Biochemist: Our target is the RCK N-terminal domain of KefB, a putative potassium efflux antiporter from Alkalimonas amylolytica.

Target sequence: QQHVVIAGFGRIGQGVAQFLQKEQVPYIGLDLDAARVKNARLADVPVFYADSTDPDTLIAVGLAKARLLVISHEDLSAALTTLRHARTLHPDLPVIVRTRDESHVAELRQAGATEVIP

Starting nanobody: EVQLVESGGGLVQAGGSLRLFCAASGFTSDSNNDSWLRQAPGKRREWVALIDSDGDTYYADSVKDRFTISRDNAKNTVSLQMNSLKPEDTAIYFCARVVIKEDGPFLSIKKYWGQGTQVTVSS

This is the structural model for those sequences.
Amino acid sequence: QQHVVIAGFGRIGQGVAQFLQKEQVPYIGLDLDAARVKNARLADVPVFYADSTDPDTLIAVGLAKARLLVISHEDLSAALTTLRHARTLHPDLPVIVRTRDESHVAELRQAGATEVIP
Amino acid sequence: EVQLVESGGGLVQAGGSLRLFCAASGFTSDSNNDSWLRQAPGKRREWVALIDSDGDTYYADSVKDRFTISRDNAKNTVSLQMNSLKPEDTAIYFCARVVIKEDGPFLSIKKYWGQGTQVTVSS
């Protein structure tokens, strides 16, 4: 509760997690890369093997009671799908999307992102 | 052994109503997140409705105000009441259950699926 949900736990997501841990902000990570999840679990990092484009997964990790969602998917389609479900499940939740470039910023804002950070 | 079994599908005229049921058995957790999804021919699976462990409900925009998800914990069933049906609602409907399981010092998310029930809405 009042935690941050990080969808995508690659380089960008791990960087967000390191910052949140330093600031003592609770978080949960989601990723579909089994090796990445295994490594995180061995280091006592709270990452679940889960598909963030699935709204019942988002609810299971407590999105309805989260303070922030960070989407760091490399795949735009996955990011848009996750964002749309998050807005359906929690209309007022702040959502930050981390992207590699600026080419899709308007599209992500139109889909409901609070901030888009390249 | 856990199992989800859908029933209640069939053929219905546009504008009509249909109620789907999902019988859950073999589950030991009472902290369950249940959902209905659907897949039309040649299309990707899409979620339709969700009821979380606290009983709060959520709906896809395409079905909002027409479909109602509910859960009867005493009967261990999840239902989907579908009103004002349209031809585009034609699909195989699946129920799904998500539980959080402890696996030693780790937590994992486990998702279970039924085999689906066909809903066909004719014009």
């Amino acid at each position: 509760q009042q935690h941050v949900v990080i969808a995508g736990f690659g380089r960008i997501g791990q960087g967000v997690a390191q910052f949140l841990q330093k600031e003592q902000v609770p978080y949960i990570g989601l990723d579909l890369d089994a090796a990445r999840v295994k490594n995180a679990r061995l280091a006592d990092v709270p990452v679940f093997y889960a598909d963030s484009t699935d709204p019942d997964t988002l609810i299971a990790v407590g999105l309805a009671k989260a303070r922030l969602l960070v989407i760091s998917h490399e795949d735009l389609s996955a990011a848009l799908t996750t964002l749309r479900h998050a807005r359906t499940l929690h209309p007022d939740l702040p959502v930050i999307v981390r992207t590699r470039d600026e080419s899709h910023v308007a599209e992500l804002r139109q889909a409901g992102a609070t901030e888009v950070i390249p | 052994e856990v199992q989800l079994v859908e029933s209640g599908g069939g053929l219905v005229q546009a504008g009509g109503s249909l109620r789907l049921f999902c019988a859950a058995s073999g589950f030991t957790s009472d902290s369950n997140n249940d959902s209905w999804l659907r897949q039309a021919p040649g299309k990707r699976r899409e979620w339709v409705a969700l009821i979380d462990s606290d009983g709060d409900t959520y709906y896809a925009d395409s079905v909002k105000d027409r479909f109602t998800i509910s859960r009867d914990n005493a009967k261990n069933t999840v239902s989907l009441q579908m009103n004002s049906l349209k031809p585009e609602d034609t699909a195989i409907y699946f129920c799904a259950r998500v539980v959080i399981k402890e696996d030693g010092p780790f937590l994992s998310i486990k998702k279970y699926w039924g085999q689906g029930t066909q809903v066909t809405v004719s014009s």

Where does the nanobody sit?

Structural biologist: On helices bearing target Asp56, Ile59 and Ala60, and a neighbouring strand bearing Phe48 and Tyr49. Every structure and outcome here is computed rather than measured. Numbering is sequential along each chain, not an antibody scheme, and each round starts from the best design so far, the template.

Biochemist: Is the interaction likely to be reinforced by L107F+S108I?

Structural biologist: No, likely left as is. In CDR3, Leu107 rests on target Phe48 and Ser108 grazes it. The variant cannot be placed reliably, so contacts offer no explanation. The template stays.

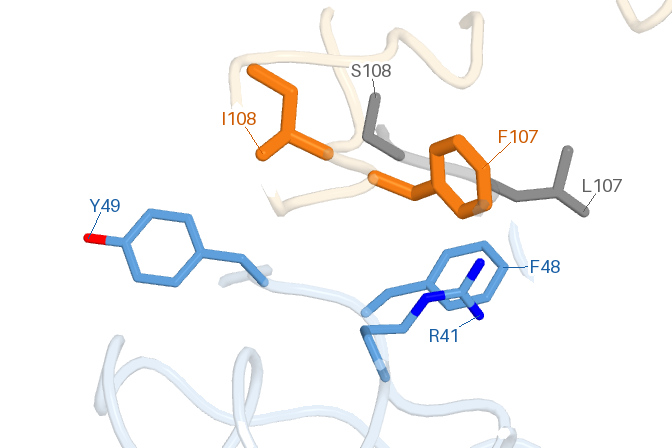
L107F+S108I, with old side chains gray, new ones orange, and target Arg41, Phe48 and Tyr49 blue. In every panel, a dashed line is a polar contact in that particular model; the text goes by what most predictions agree on, which may be fewer bonds.

Biochemist: Is the binder improved by N33V+L107P?

Structural biologist: It appears so; predicted binding is far better. In CDR1, Asn33 only brushes target Ile59 and Ala60, whereas valine packs against both and Asp56, plausibly suiting that largely nonpolar patch. Pro107 keeps the contact with target Phe48 and adds a backbone hydrogen bond to Tyr49, while binder Leu50 reaches target Pro55. This round cannot divide the credit. Both changes enter the template.

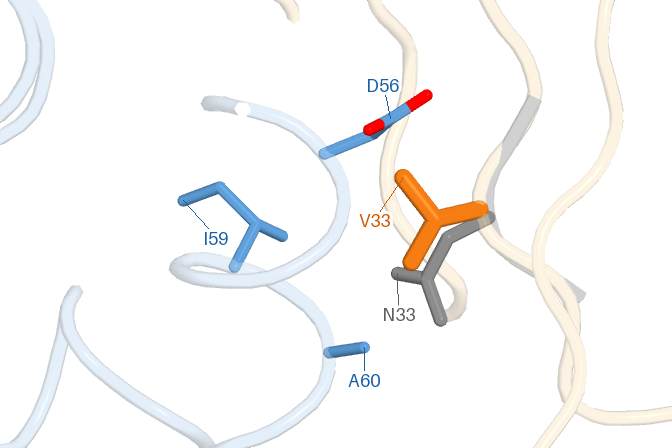
N33V beside target Asp56, Ile59 and Ala60.

Biochemist: Quick check on D52E: gain, loss, or wash?

Structural biologist: A predicted wash, so Asp52 stays. Either acid lies against target Ile59 from CDR2. Binder Tyr58 picks up target Ala64, while Leu50 loses target Pro55.

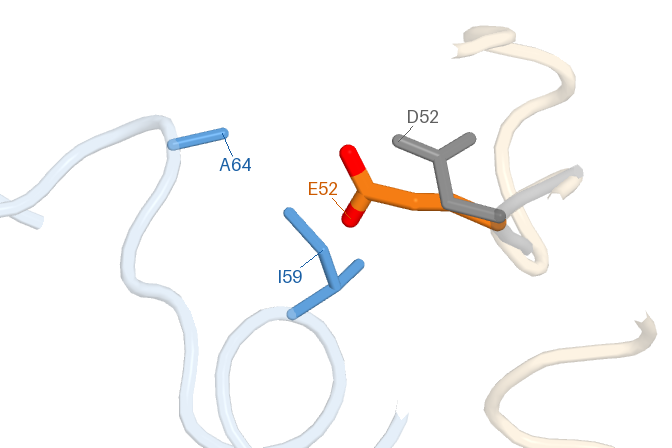
D52E beside target Ile59 and Ala64.

Biochemist: With V33N, does the binder become less sticky?

Structural biologist: Yes, far less sticky in the prediction. Asparagine keeps only target Ala60 of valine's partners. Binder Trp47 and Leu50 lose target Pro55, and Tyr58 loses target Leu89. New salt bridges to target Lys65 evidently fail to compensate. This reversal isolates the value of Val33, which stays; a polar amide seems poorly suited there.

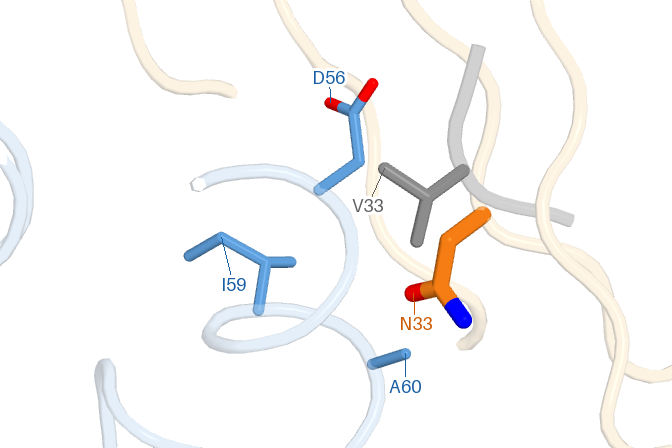
V33N beside target Asp56, Ile59 and Ala60.

Biochemist: Is V33N+I100L+F106L likely to strengthen the interaction?

Structural biologist: No, it is predicted to weaken it, and the template stands. Leu100 packs on target Phe48 and Ala60, which isoleucine only skims, and residue 106 moves from target Arg41 to Ala34, Val37, Lys38 and Tyr49. But binder residues 33 and 50 both lose target Asp56, and packing on target Pro55 is lost again. Removing Val33 probably outweighs anything CDR3 gains.

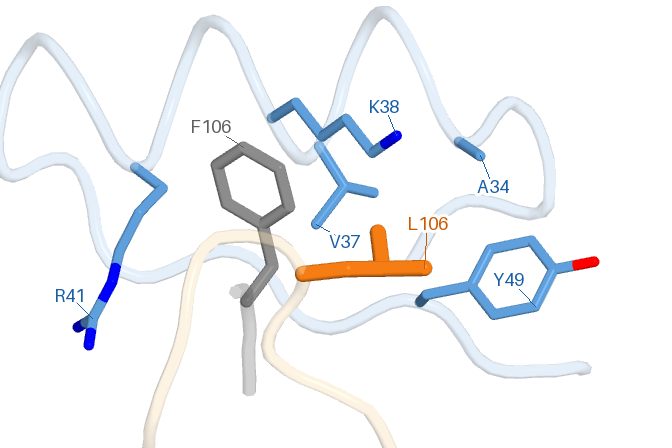
F106L among target Ala34, Val37, Lys38, Arg41 and Tyr49.

Biochemist: Does F106E improve the binder?

Structural biologist: It appears not; modelled binding hardly moves. Glutamate touches target Val37 instead of Arg41, and framework Trp47 gains a hydrogen bond to target His85. The aromatic ring seems dispensable, though the template keeps it.

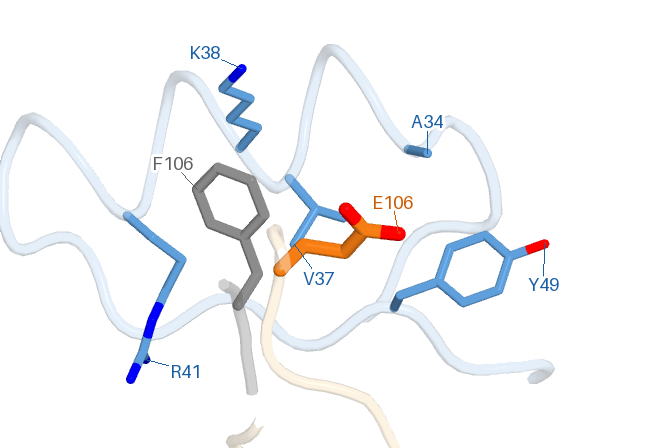
F106E near target Val37, Lys38 and Arg41.

Biochemist: And S29F: gain, loss, or wash?

Structural biologist: A computed wash, not carried forward. Neither side chain at this CDR1 position makes lasting contact with the target. Elsewhere, Phe106 gains target Leu42, and Pro107 trades packing on target Phe48 for a hydrogen bond from its backbone to Arg41.

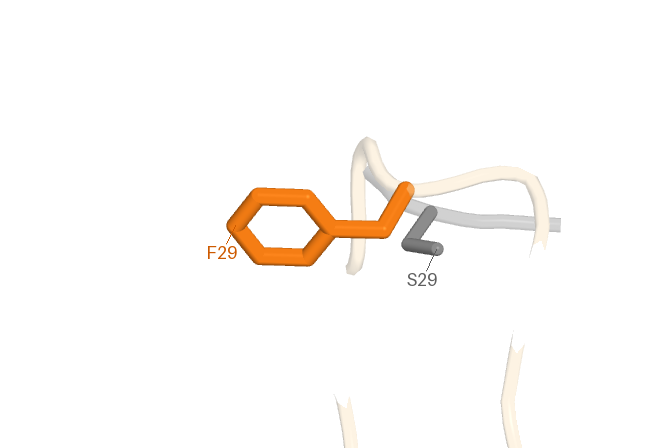
S29F, with no target residue close enough to draw.

Biochemist: Does K101P+F106L+S108A make the binder less sticky?

Structural biologist: No, it is expected to be about as sticky. Unlike lysine, Pro101 settles on target Phe48, and Leu106 extends beyond target Arg41 to the stretch from Val45 to Phe48. However, Ala108 gives up target Tyr49, Pro107 loses target Phe48, and Leu50 loses target Asp56. These shifts may cancel. The template is unchanged.

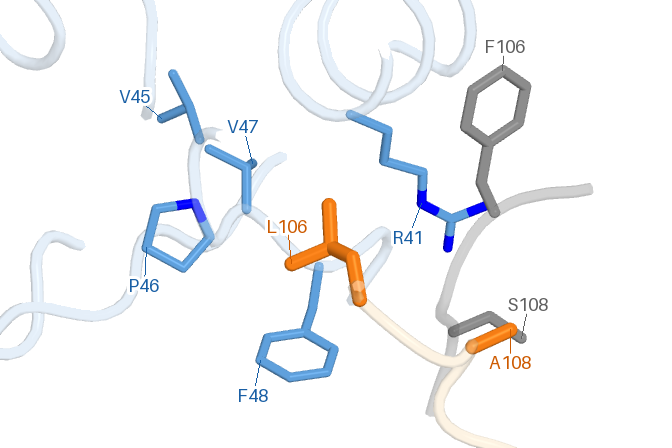
F106L+S108A near target Arg41 and Val45 to Phe48, with the old binder laid onto the new pose.

Biochemist: Is the interaction likely to be reinforced by L50N+Y59N+F106W?

Structural biologist: No, the prediction has it undermined, so none is kept. In CDR2, Leu50 covers target Pro55, Asp56 and Ile59; asparagine retains Ile59 and hydrogen-bonds to Asp56 but loses Pro55. Binder residue 59 grazes target Thr88 either way, and Trp106 adds target Val37, Lys38 and Tyr49. Losing leucine's nonpolar surface is a plausible cause, but it is not isolated.

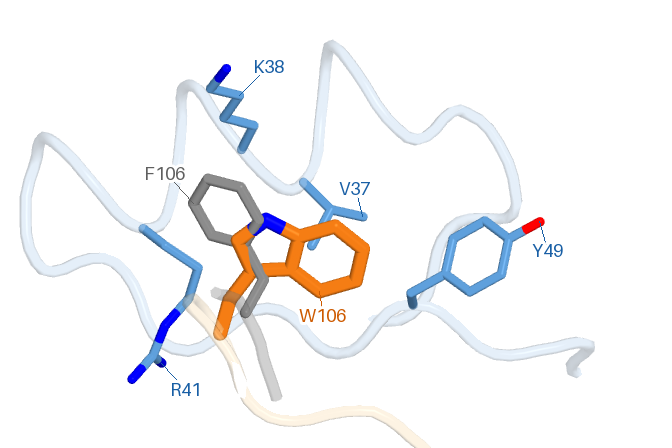
F106W beside target Val37, Lys38, Arg41 and Tyr49.

Biochemist: Is the binder improved by Y58H+F106P+S108L?

Structural biologist: Apparently not; predicted binding is similar, and the template holds. His58 keeps target Leu89 but loses Ile59. Pro106 moves from target Arg41 to Ala34, Val37 and Tyr49, and Leu108 lies on Tyr49 as serine does. Even a new salt bridge from binder Glu102 to target Arg41 brings no net benefit.

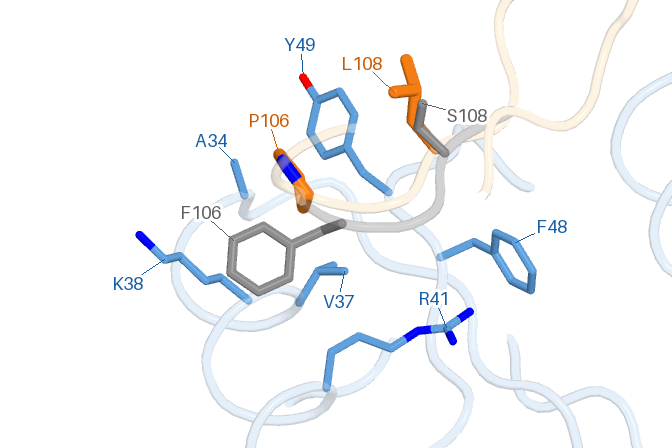
F106P+S108L near target Ala34, Val37, Arg41 and Tyr49.

Biochemist: Gain, loss, or wash for S108G?

Structural biologist: A wash, by prediction. Serine rests against target Tyr49, whereas glycine, lacking a side chain, only skims it and Phe48. Binder Pro107 also loses target Phe48. Those contacts seem to matter little, and Ser108 stays.

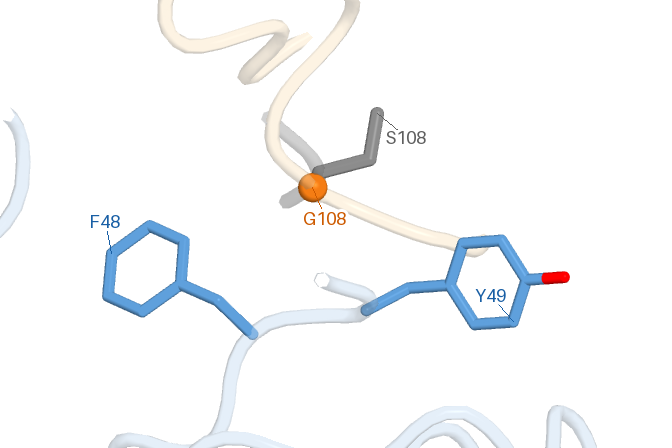
S108G beside target Phe48 and Tyr49.

Biochemist: With V33M+K111H, does the binder become less sticky?

Structural biologist: Yes, predicted binding falls sharply, and both are dropped. In the template, Val33 fits against target Asp56, Ile59 and Ala60, while Lys111 in CDR3 forms salt bridges with target Asp54 and Asp56. The variant has no dependable placement. Methionine may be too long, and the shorter, mostly neutral histidine may lose the bridges; either could be responsible.

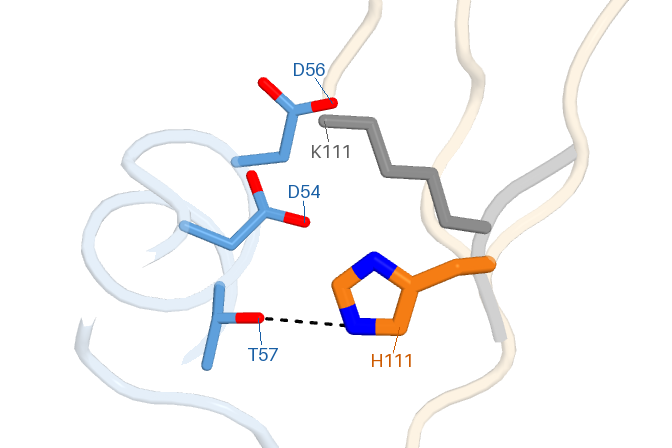
K111H near target Asp54, Asp56 and Thr57.

Biochemist: Is V98A+K101E+I109V likely to reinforce the interaction?

Structural biologist: Yes, it is predicted to, and all three CDR3 changes join the template. Ala98 still touches target Asp56, and residue 101 makes no steady contact either way. Val109 keeps target Ala50, Thr57 and the backbone hydrogen bond with Tyr49, but loses Phe48. Binder Leu50 also loses target Asp56. These contacts don't explain the gain or single out one change.

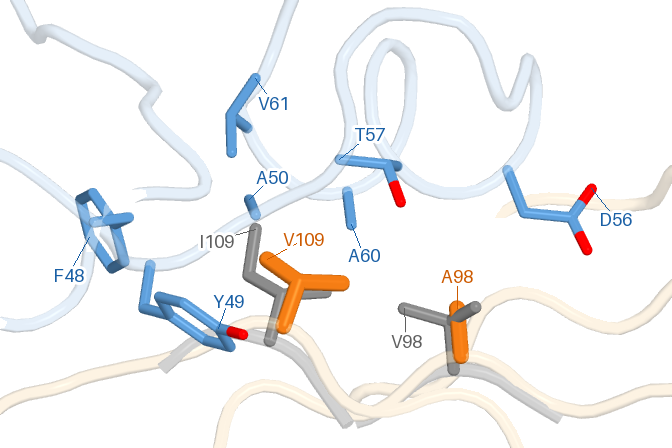
V98A+I109V near target Phe48, Tyr49, Ala50, Asp56 and Thr57.

Biochemist: Does V33K+D52W improve the binder?

Structural biologist: It appears not; modelled binding is far worse, so the template stays. Val33 and Asp52 both contact target Ile59 beforehand, but the variant's position is uncertain. A charge on that nonpolar patch, a bulky ring beside it, or both could spoil the fit.

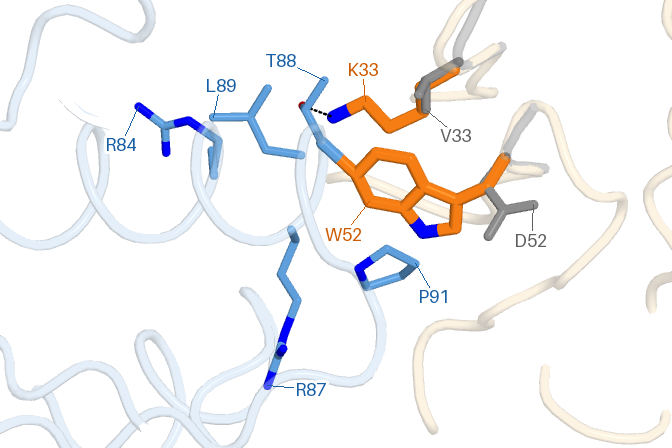
V33K+D52W with target Arg84, Arg87, Thr88, Leu89 and Pro91, the old binder laid onto the new pose.

Biochemist: Quick check on P107L: gain, loss, or wash?

Structural biologist: A predicted wash, and proline stays. Leucine loses target Arg41 but keeps Phe48 and the backbone bond with Tyr49, so that bond doesn't require proline. The salt bridge from binder Asp54 to target Lys65 disappears without apparent cost. This suggests valine drives the earlier N33V+L107P gain.

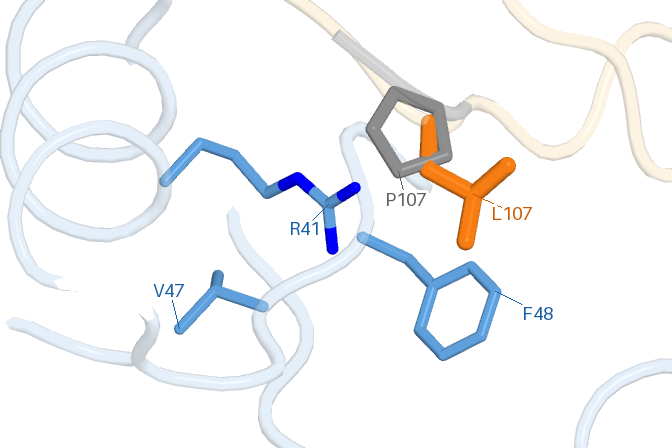
P107L beside target Arg41, Val47 and Phe48.

Biochemist: With D52S, does the binder become less sticky?

Structural biologist: No, it is predicted to be slightly stickier, and Ser52 enters the template. Aspartate presses against target Ile59, while serine scarcely reaches it. Removing a charge beside a hydrophobic side chain may help, consistent with glutamate making no difference.

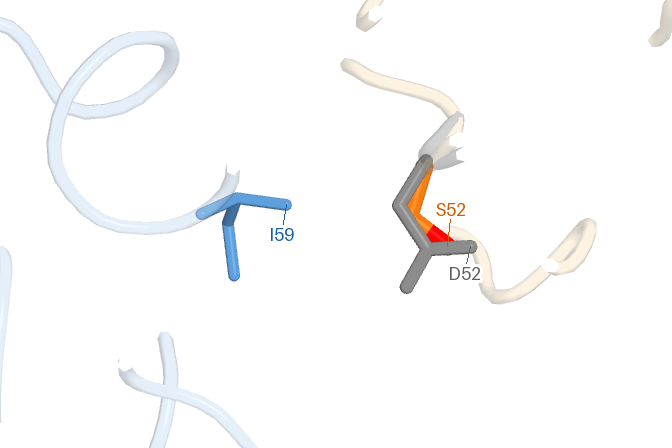
D52S beside target Ile59.

Biochemist: Which design is best overall?

Structural biologist: The one carrying N33V+D52S+V98A+K101E+L107P+I109V. Its interface is confidently modelled, and it is predicted to bind far better than the start.

Final sequence: EVQLVESGGGLVQAGGSLRLFCAASGFTSDSNVDSWLRQAPGKRREWVALISSDGDTYYADSVKDRFTISRDNAKNTVSLQMNSLKPEDTAIYFCARAVIEEDGPFPSVKKYWGQGTQVTVSS

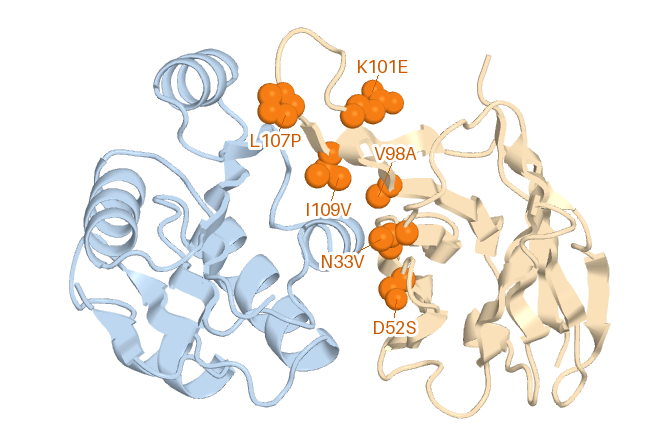
The final complex, with the target pale blue, the binder pale orange, and side chains differing from the start as orange spheres.

Biochemist: So what does this target want from a binder?

Structural biologist: Most clearly, the predictions favor a compact hydrophobic residue, valine, at binder position 33, against target Asp56, Ile59 and Ala60. Around it, binder Trp47, Leu50 and Tyr58 supply nonpolar surface for target Pro55, Ile59, Thr88 and Leu89, with a slight preference for small, neutral Ser52 nearby.

The favored design answers target Asp54 and Asp56 with positive Lys111, plus a hydrogen bond from Ser35 to Asp56, though neither residue is tested alone. Binder residues 107 and 109 pair their backbones with target Tyr49. The smaller Ala98 and Val109 are favored as a set with Glu101, while binder positions 106 to 108 tolerate varied side chains.

The predictions argue against asparagine at binder position 33 and, less certainly because the changes come in groups, against long or charged residues there, bulk at 52, and replacing Leu50 or Lys111. Extra contacts alone are no reason to expect tighter binding.